Student: The target is an endolysin, with this sequence: MRVSENGINLIKQFEGCRLTAYQDSVGVWTIGYGWTQPVDGKPVGKGMTITQQKADDLLKQGVIQYENGVNSLVKVQLNQNQFDALVDFAYNLGVNALKGSTLLRKINTGDYAGAANEFTKWNKAGGKELVGLTRRREAEKSLFLS

The starting minibinder is: MPEPAEFLFEVTQPKSLGFSPGTARRLREFVFQRYEEAVARGSDDLEEFFRELARKNPDLAPLARIGLELLERYRREAQ

Computed backbone of the complex, before any changes:
């Protein structure tokens, strides 16, 4: 399956977008929706700018590996909303986090309702609940159940 | 005590490490892959995992410290 515009919009809702390159705390140059790879063959660096359309195109390119991860891990049929929610989950947490999750195990046994309730467990950083993570997990759950 | 995958997610969050979202995703994928390899070898102890991670990857010693401290906190809270 491939992510729909609803899935892309879910990712964009929670990922910050910067159209001018910046460095994070360890000096990694970043642009768009967390993009750290070359842009049109040029490393991300000081003074680089991109358009919003370019940022969106890079996001869609970066999402492919997460689509592939979800397609590989899920052994049951999904509707589009379920797939889109899982791609956002994998994008935020990683494919290996999905692989190790009770959420995935419940999906693969056909327990879609139980899987939906697993989303909200993934809302902490350093042992503290973060409202931003809770909001994202609730949006994923809502889409999954749509 | 969260399951191992939830715990590893908590340790590798951007705010915990000050990384950009892209850097944090790459680091998290690396850490999770190393944990899966350890589990495949029959070693699923998170304390041993973080010690080994820091030993093999010295630049990740700060992350391993965060993981060990959080692990001890959860163990105390579970009592």
């Amino acid at each position: 399956m491939r992510v729909s515009e609803n899935g892309i919009n879910l990712i964009k809702q929670f990922e910050g977008c910067r159209l001018t390159a910046y460095q994070d705390s360890v000096g990694v140059w970043t642009i768009g929706y967390g993009w750290t790879q070359p842009v049109d063959g040029k490393p991300v660096g000081k003074g680089m700018t991109i358009t919003q359309q370019k940022a969106d195109d890079l996001l869609k390119q970066g999402v492919i590996q997460y689509e592939n991860g979800v397609n590989s891990l899920v052994k049951v049929q999904l509707n589009q909303n379920q797939f889109d929610a899982l791609v956002d989950f994998a994008y935020n947490l990683g494919v290996n986090a999905l692989k190790g999750s009770t959420l995935l195990r419940k999906i693969n046994t056909g327990d879609y309702a139980g899987a939906a309730n697993e989303f909200t467990k993934w809302n902490k950083a350093g042992g503290k609940e973060l409202v931003g993570l809770t909001r994202r997990r609730e949006a994923e759950k809502s889409l999954f159940l749509s | 005590m969260p399951e191992p995958a939830e715990f590893l997610f908590e340790v590798t969050q951007p705010k915990s490490l000050g990384f950009s979202p892209g850097t944090a995703r790459r680091l998290r994928e690396f850490v999770f892959q190393r944990y899966e390899e350890a589990v495949a070898r029959g070693s699923d102890d998170l304390e041993e995992f973080f010690r080994e991670l820091a030993r093999k990857n010295p630049d990740l010693a700060p992350l391993a410290r965060i993981g060990l401290e959080l692990l001890e906190r959860y163990r105390r809270e579970a009592q």

Where do they meet?

Tutor: The binder's first helix lies against target L93, W122 and K124 through G127. The following loop meets target D24 through V26, and the second helix reaches T36, Y66 and Y91 through K99. The fourth helix touches target G126 and G127. Structures and binding changes alike are computed here, not measured.

Student: Take A5G+E72A. Binder A5 rests against target G100 and W122, while E72 has no steady contact. Does this variant gain or lose predicted affinity?

Tutor: It gains, becoming the running best. G5 only grazes target W122, and A72 makes no steady contact. The contacts don't explain the gain, and neither swap can be credited alone.

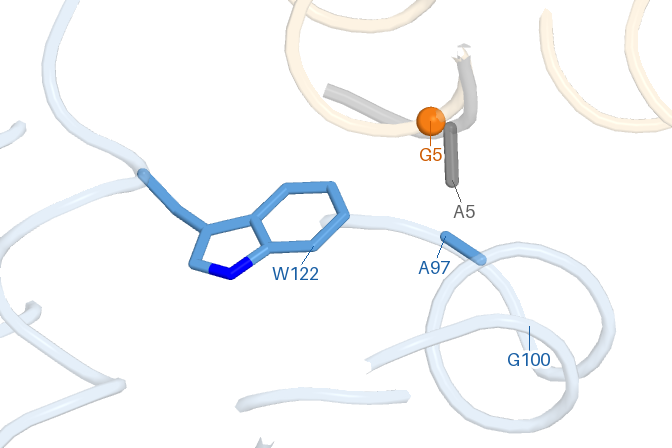
A5G near target A97, G100 and W122, with the old side chain gray, the new one orange and target residues blue. These views use one predicted model apiece and draw its polar contacts as dashes; the text goes by what most predictions agree on, which may be fewer bonds.

Student: Binder G22, in the second helix, grazes target G34. Would G22D be an upgrade?

Tutor: No, a predicted downgrade. D22 hydrogen-bonds to target T36, but binder S20 loses its bond to target T30. That loss, or the cost of stripping water from a carboxylate, may outweigh the new bonds.

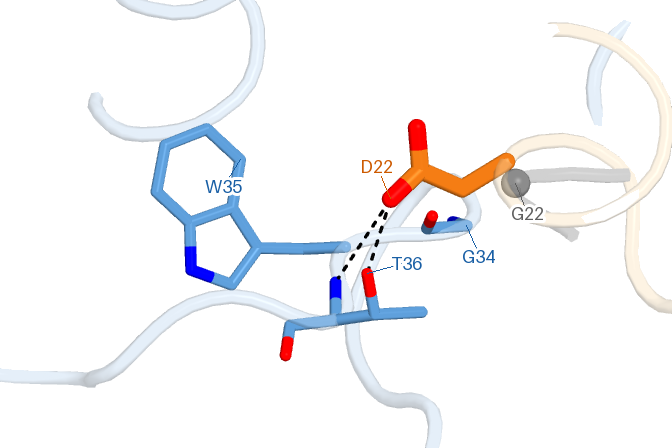
G22D near target G34, W35 and T36.

Student: Binder Q13 lies against target A125, and Y74 brushes target K124 and G127. With Q13M+Y74H, is binding tightened or loosened?

Tutor: Loosened, in the model. M13 additionally reaches target L133, but H74 has no steady contact, and binder R73 loses its bond to target G126. The extra hydrophobic contact may not cover those losses.

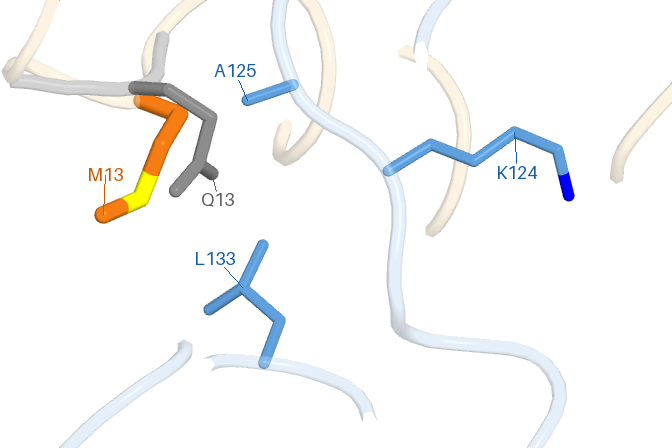
Q13M near target K124, A125 and L133.

Student: Binder E3, near the N-terminus, hydrogen-bonds to target T102. Is E3Q+Y74F, which also replaces that tyrosine, tighter or looser than the running best?

Tutor: Much looser, by prediction. Q3 still bonds to target T102, while F74 loses the tyrosine's light contacts. The missing charge or the missing hydroxyl could be responsible.

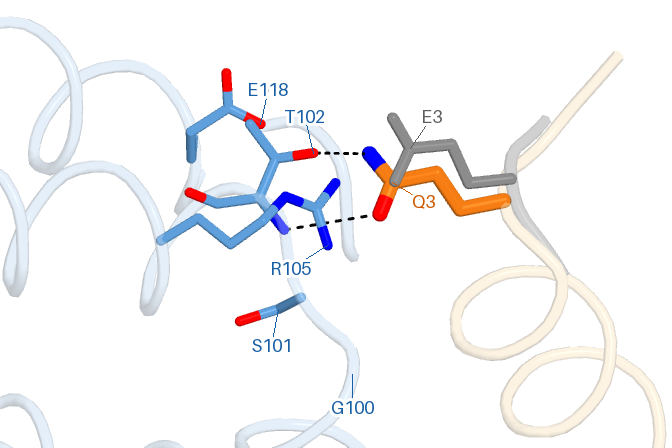
E3Q near target T102, R105 and E118.

Student: In the binder's second helix, R26 hydrogen-bonds to target T36, and E29 to target Y66. Would R26S+E29V be expected to raise or lower binding?

Tutor: Lower it, most likely. Both bonds vanish: serine is probably too short, and valine, which just brushes target N96, has no polar tip. Binder E36 also loses its salt bridge to target K99.

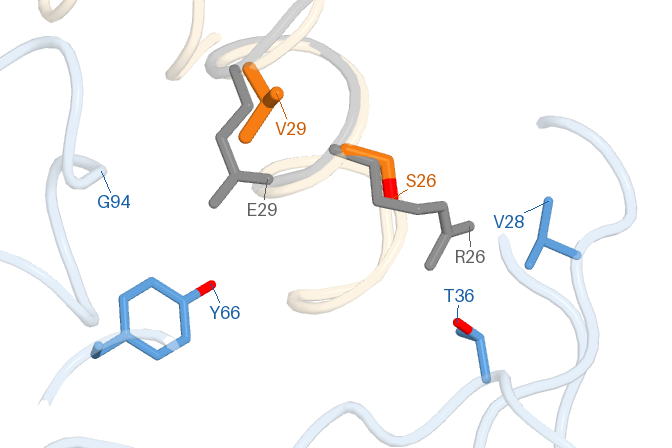
R26S+E29V near target T36 and Y66.

Student: Binder G5 grazes target W122, and Q13 sits against target A125. Does G5V+Q13K gain or lose affinity?

Tutor: It loses heavily in the prediction. V5 fits against target G100 and W122, and K13 still meets A125. Valine suits helices poorly, and lysine brings positive charge near target K124, so either might hurt.

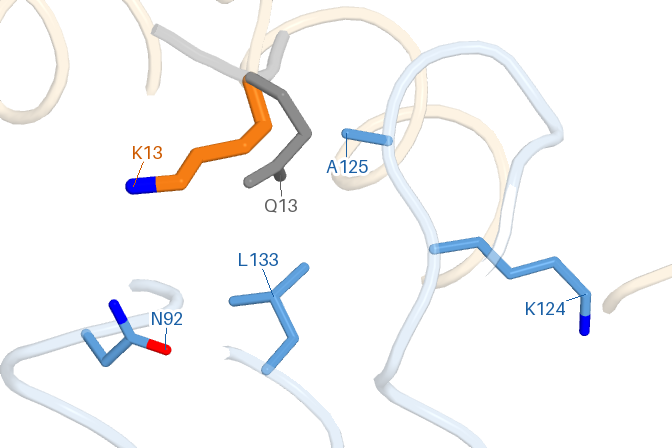
Q13K near target K124, A125 and L133.

Student: Binder E6 lies on target W122, near the like-charged E118, and F9 nestles among target L93, W122 and L133. Would E6W+F9Y be an upgrade?

Tutor: No, a large predicted downgrade. W6 contacts target K121, W122 and K124, but Y9 loses L133. Perhaps a hydroxyl is unwelcome in that greasy patch, or tryptophan is too bulky.

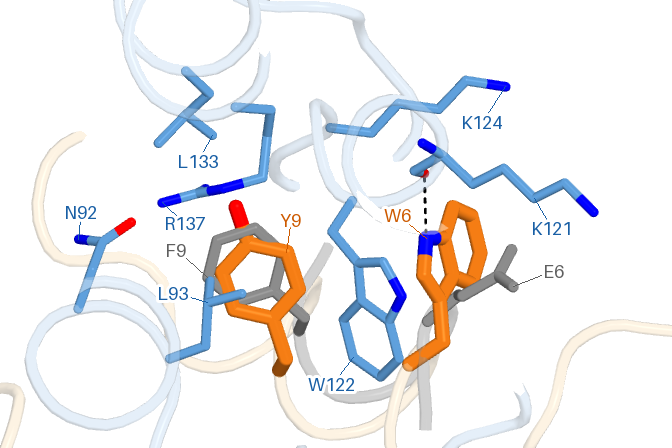
E6W+F9Y near target L93, K121, W122, K124 and L133.

Student: Binder E3 and E29 bond to target T102 and Y66, respectively. Does E3V+E29N tighten or loosen binding?

Tutor: It looks much looser in the model. V3 has no steady contact, and N29 only skims target Y66, G94 and N96. Losing both hydrogen bonds is a plausible cause.

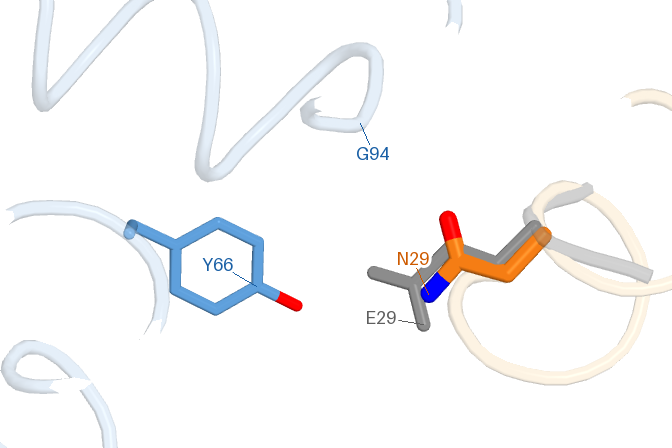
E29N near target Y66 and G94.

Student: Y74I changes only the binder's fourth-helix tyrosine, which brushes target K124 and G127. Tighter or looser?

Tutor: Far looser, as computed. I74 makes no steady contact. Such light contacts hardly explain so large a drop; tyrosine may also brace the binder's fold.

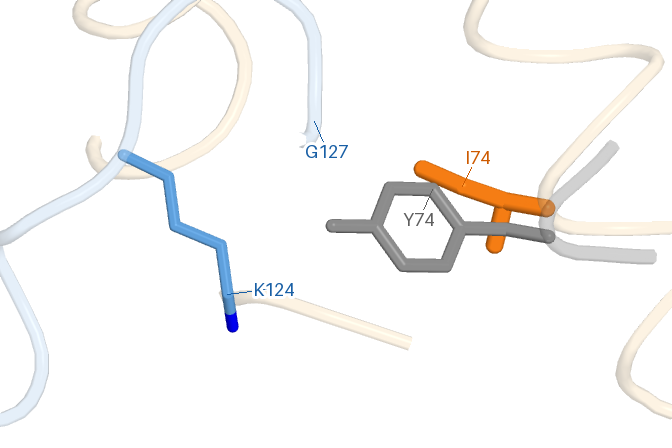
Y74I near target K124 and G127.

Student: Binder S20, in the loop, hydrogen-bonds to target D24 and T30. Would S20A+Y74M, again replacing the tyrosine beside target K124, raise or lower binding?

Tutor: The expectation is much lower binding. A20 keeps its backbone bond to target D24, but has no hydroxyl for the side-chain bonds. M74 has no steady contact, so either swap could be costly.

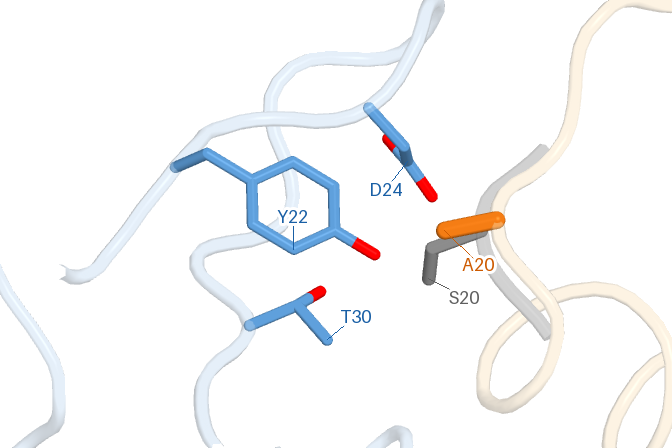
S20A near target Y22, D24 and T30.

Student: Binder E36 touches target N96 and forms a salt bridge with K99, while binder L70 rests on target G126. Does E36F+L70P gain or lose affinity?

Tutor: A large loss is predicted. F36 touches target N96 and G100 but cannot form the bridge. P70 loses contact and may distort the fourth helix, whose R73 lets go of target G126.

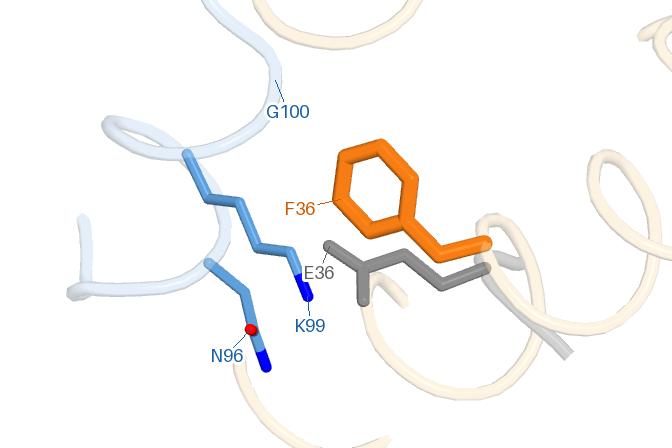
E36F near target N96, K99 and G100.

Student: The backbone of binder L17, in the loop, bonds to target S25, and G22 grazes target G34. Would L17E+G22D be an upgrade?

Tutor: Yes, a predicted upgrade, and both swaps enter the running best. E17 keeps the backbone bond. D22 settles against target G34, W35 and T36, bonding to G34 and T36. Since G22D alone lost ground, L17E makes the difference here, perhaps by helping the loop seat the aspartate. L17E alone is untested.

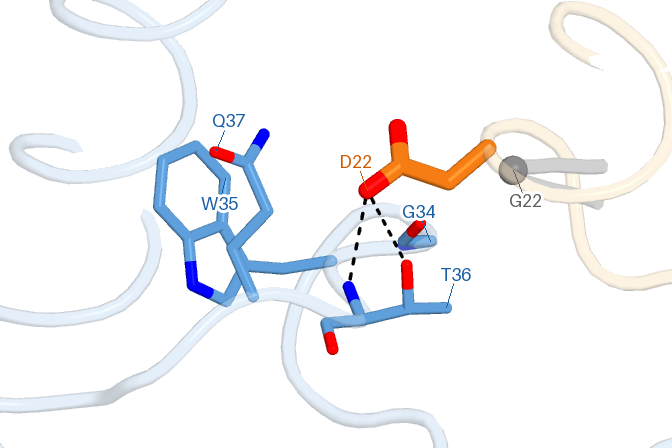
G22D near target G34, W35, T36 and Q37.

Student: With Q13N, shortening the binder residue against target A125, is binding tightened or loosened?

Tutor: Loosened, going by the prediction. N13 still touches target A125, but binder P14 leaves target G126, and binder F19 loses its backbone bond to target S25. Asparagine favors helices less than glutamine and may unsettle this stretch.

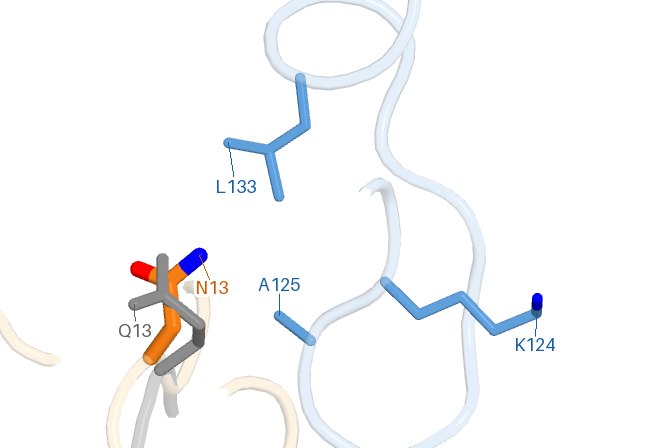
Q13N near target K124, A125 and L133.

Student: Binder E10 lies against target K124 and bonds to the backbone of G126 and G127. Is E10L tighter or looser?

Tutor: Far looser by prediction, and the model cannot place the binder confidently, so new contacts are unknown. Leucine's inability to make side-chain hydrogen bonds is a possible reason.

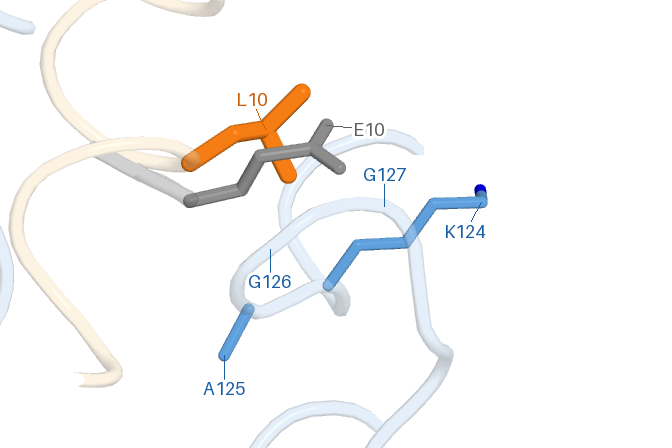
E10L near target K124, A125, G126 and G127.

Student: Binder K15, in the first helix, has no steady target contact. Would K15H raise or lower binding?

Tutor: Raise it, the model suggests, so it joins the running best. H15 has no steady contact either, and binder E17 and F19 lose backbone bonds to target S25. The contacts leave this gain unexplained.

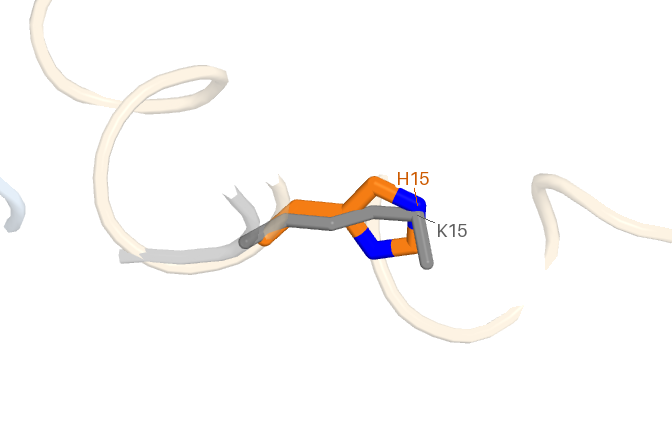
K15H, with no target residue close enough to be drawn.

Student: Binder E3 touches target S101 and W122 and bonds to T102, while D22 hugs target G34 through T36. Does E3D+D22E gain or lose affinity?

Tutor: It loses predicted affinity. D3 keeps target T102 but loses S101 and W122. E22 bonds to target T36 and Q37, giving up G34 and W35. Both charges are preserved, so side-chain length probably matters.

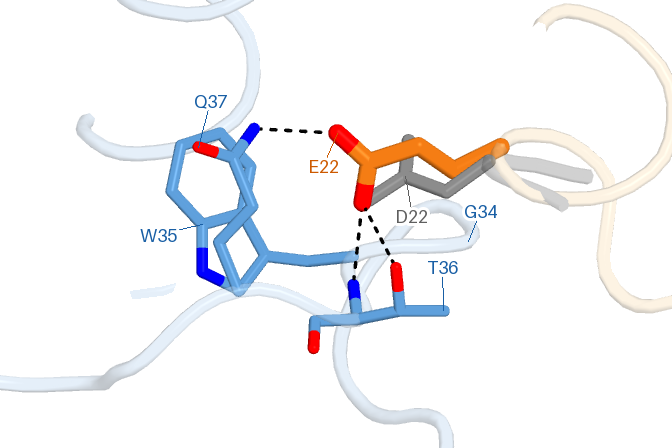
D22E near target G34, W35, T36 and Q37.

Student: Binder P21 rests on target G34, and D22 bonds to target G34 and T36. Would P21N+D22Y be an upgrade?

Tutor: No, a steep downgrade in the model. N21 loses contact, and Y22 merely leans on target T36. Binder R25 and R26 also lose their bonds to target Y91 and T36, suggesting that the second helix sits less well.

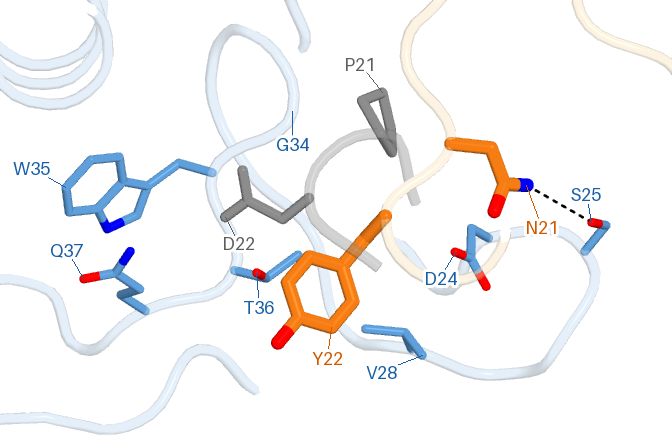
P21N+D22Y near target G34, W35 and T36.

Student: Which design is best overall?

Tutor: The one carrying A5G+K15H+L17E+G22D+E72A, predicted to bind far better than the start, with a confidently modelled interface. Its sequence is: MPEPGEFLFEVTQPHSEGFSPDTARRLREFVFQRYEEAVARGSDDLEEFFRELARKNPDLAPLARIGLELLARYRREAQ

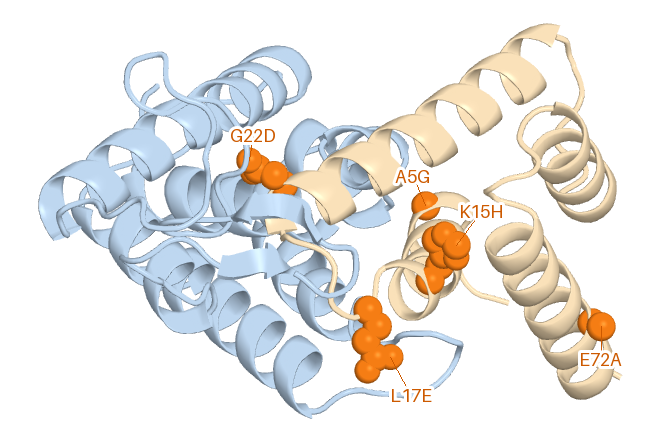
The final complex, with the target pale blue, the binder pale orange and side chains that differ from the start as orange spheres.

Student: What does this target want from a binder?

Tutor: The predictions favor hydrophobic F9 against target L93 and L133, with F32 against target N96 and A97. Around these they favor hydrogen-bonding side chains: binder E3 at target T102, E10 and R73 at the target's G126–G127 backbone, S20 beside target D24, and R25 and R26 at target Y91 and T36. A short acid at binder position 22 suits target G34 through T36, provided E17 accompanies it.

They also favor keeping binder Q13 and Y74 and adopting H15, although contacts explain these poorly. They discourage replacing polar anchors with greasy side chains, enlarging binder position 22 and putting proline in the fourth helix. Much of this rests on paired swaps or unaltered contacts, so individual contributions remain uncertain.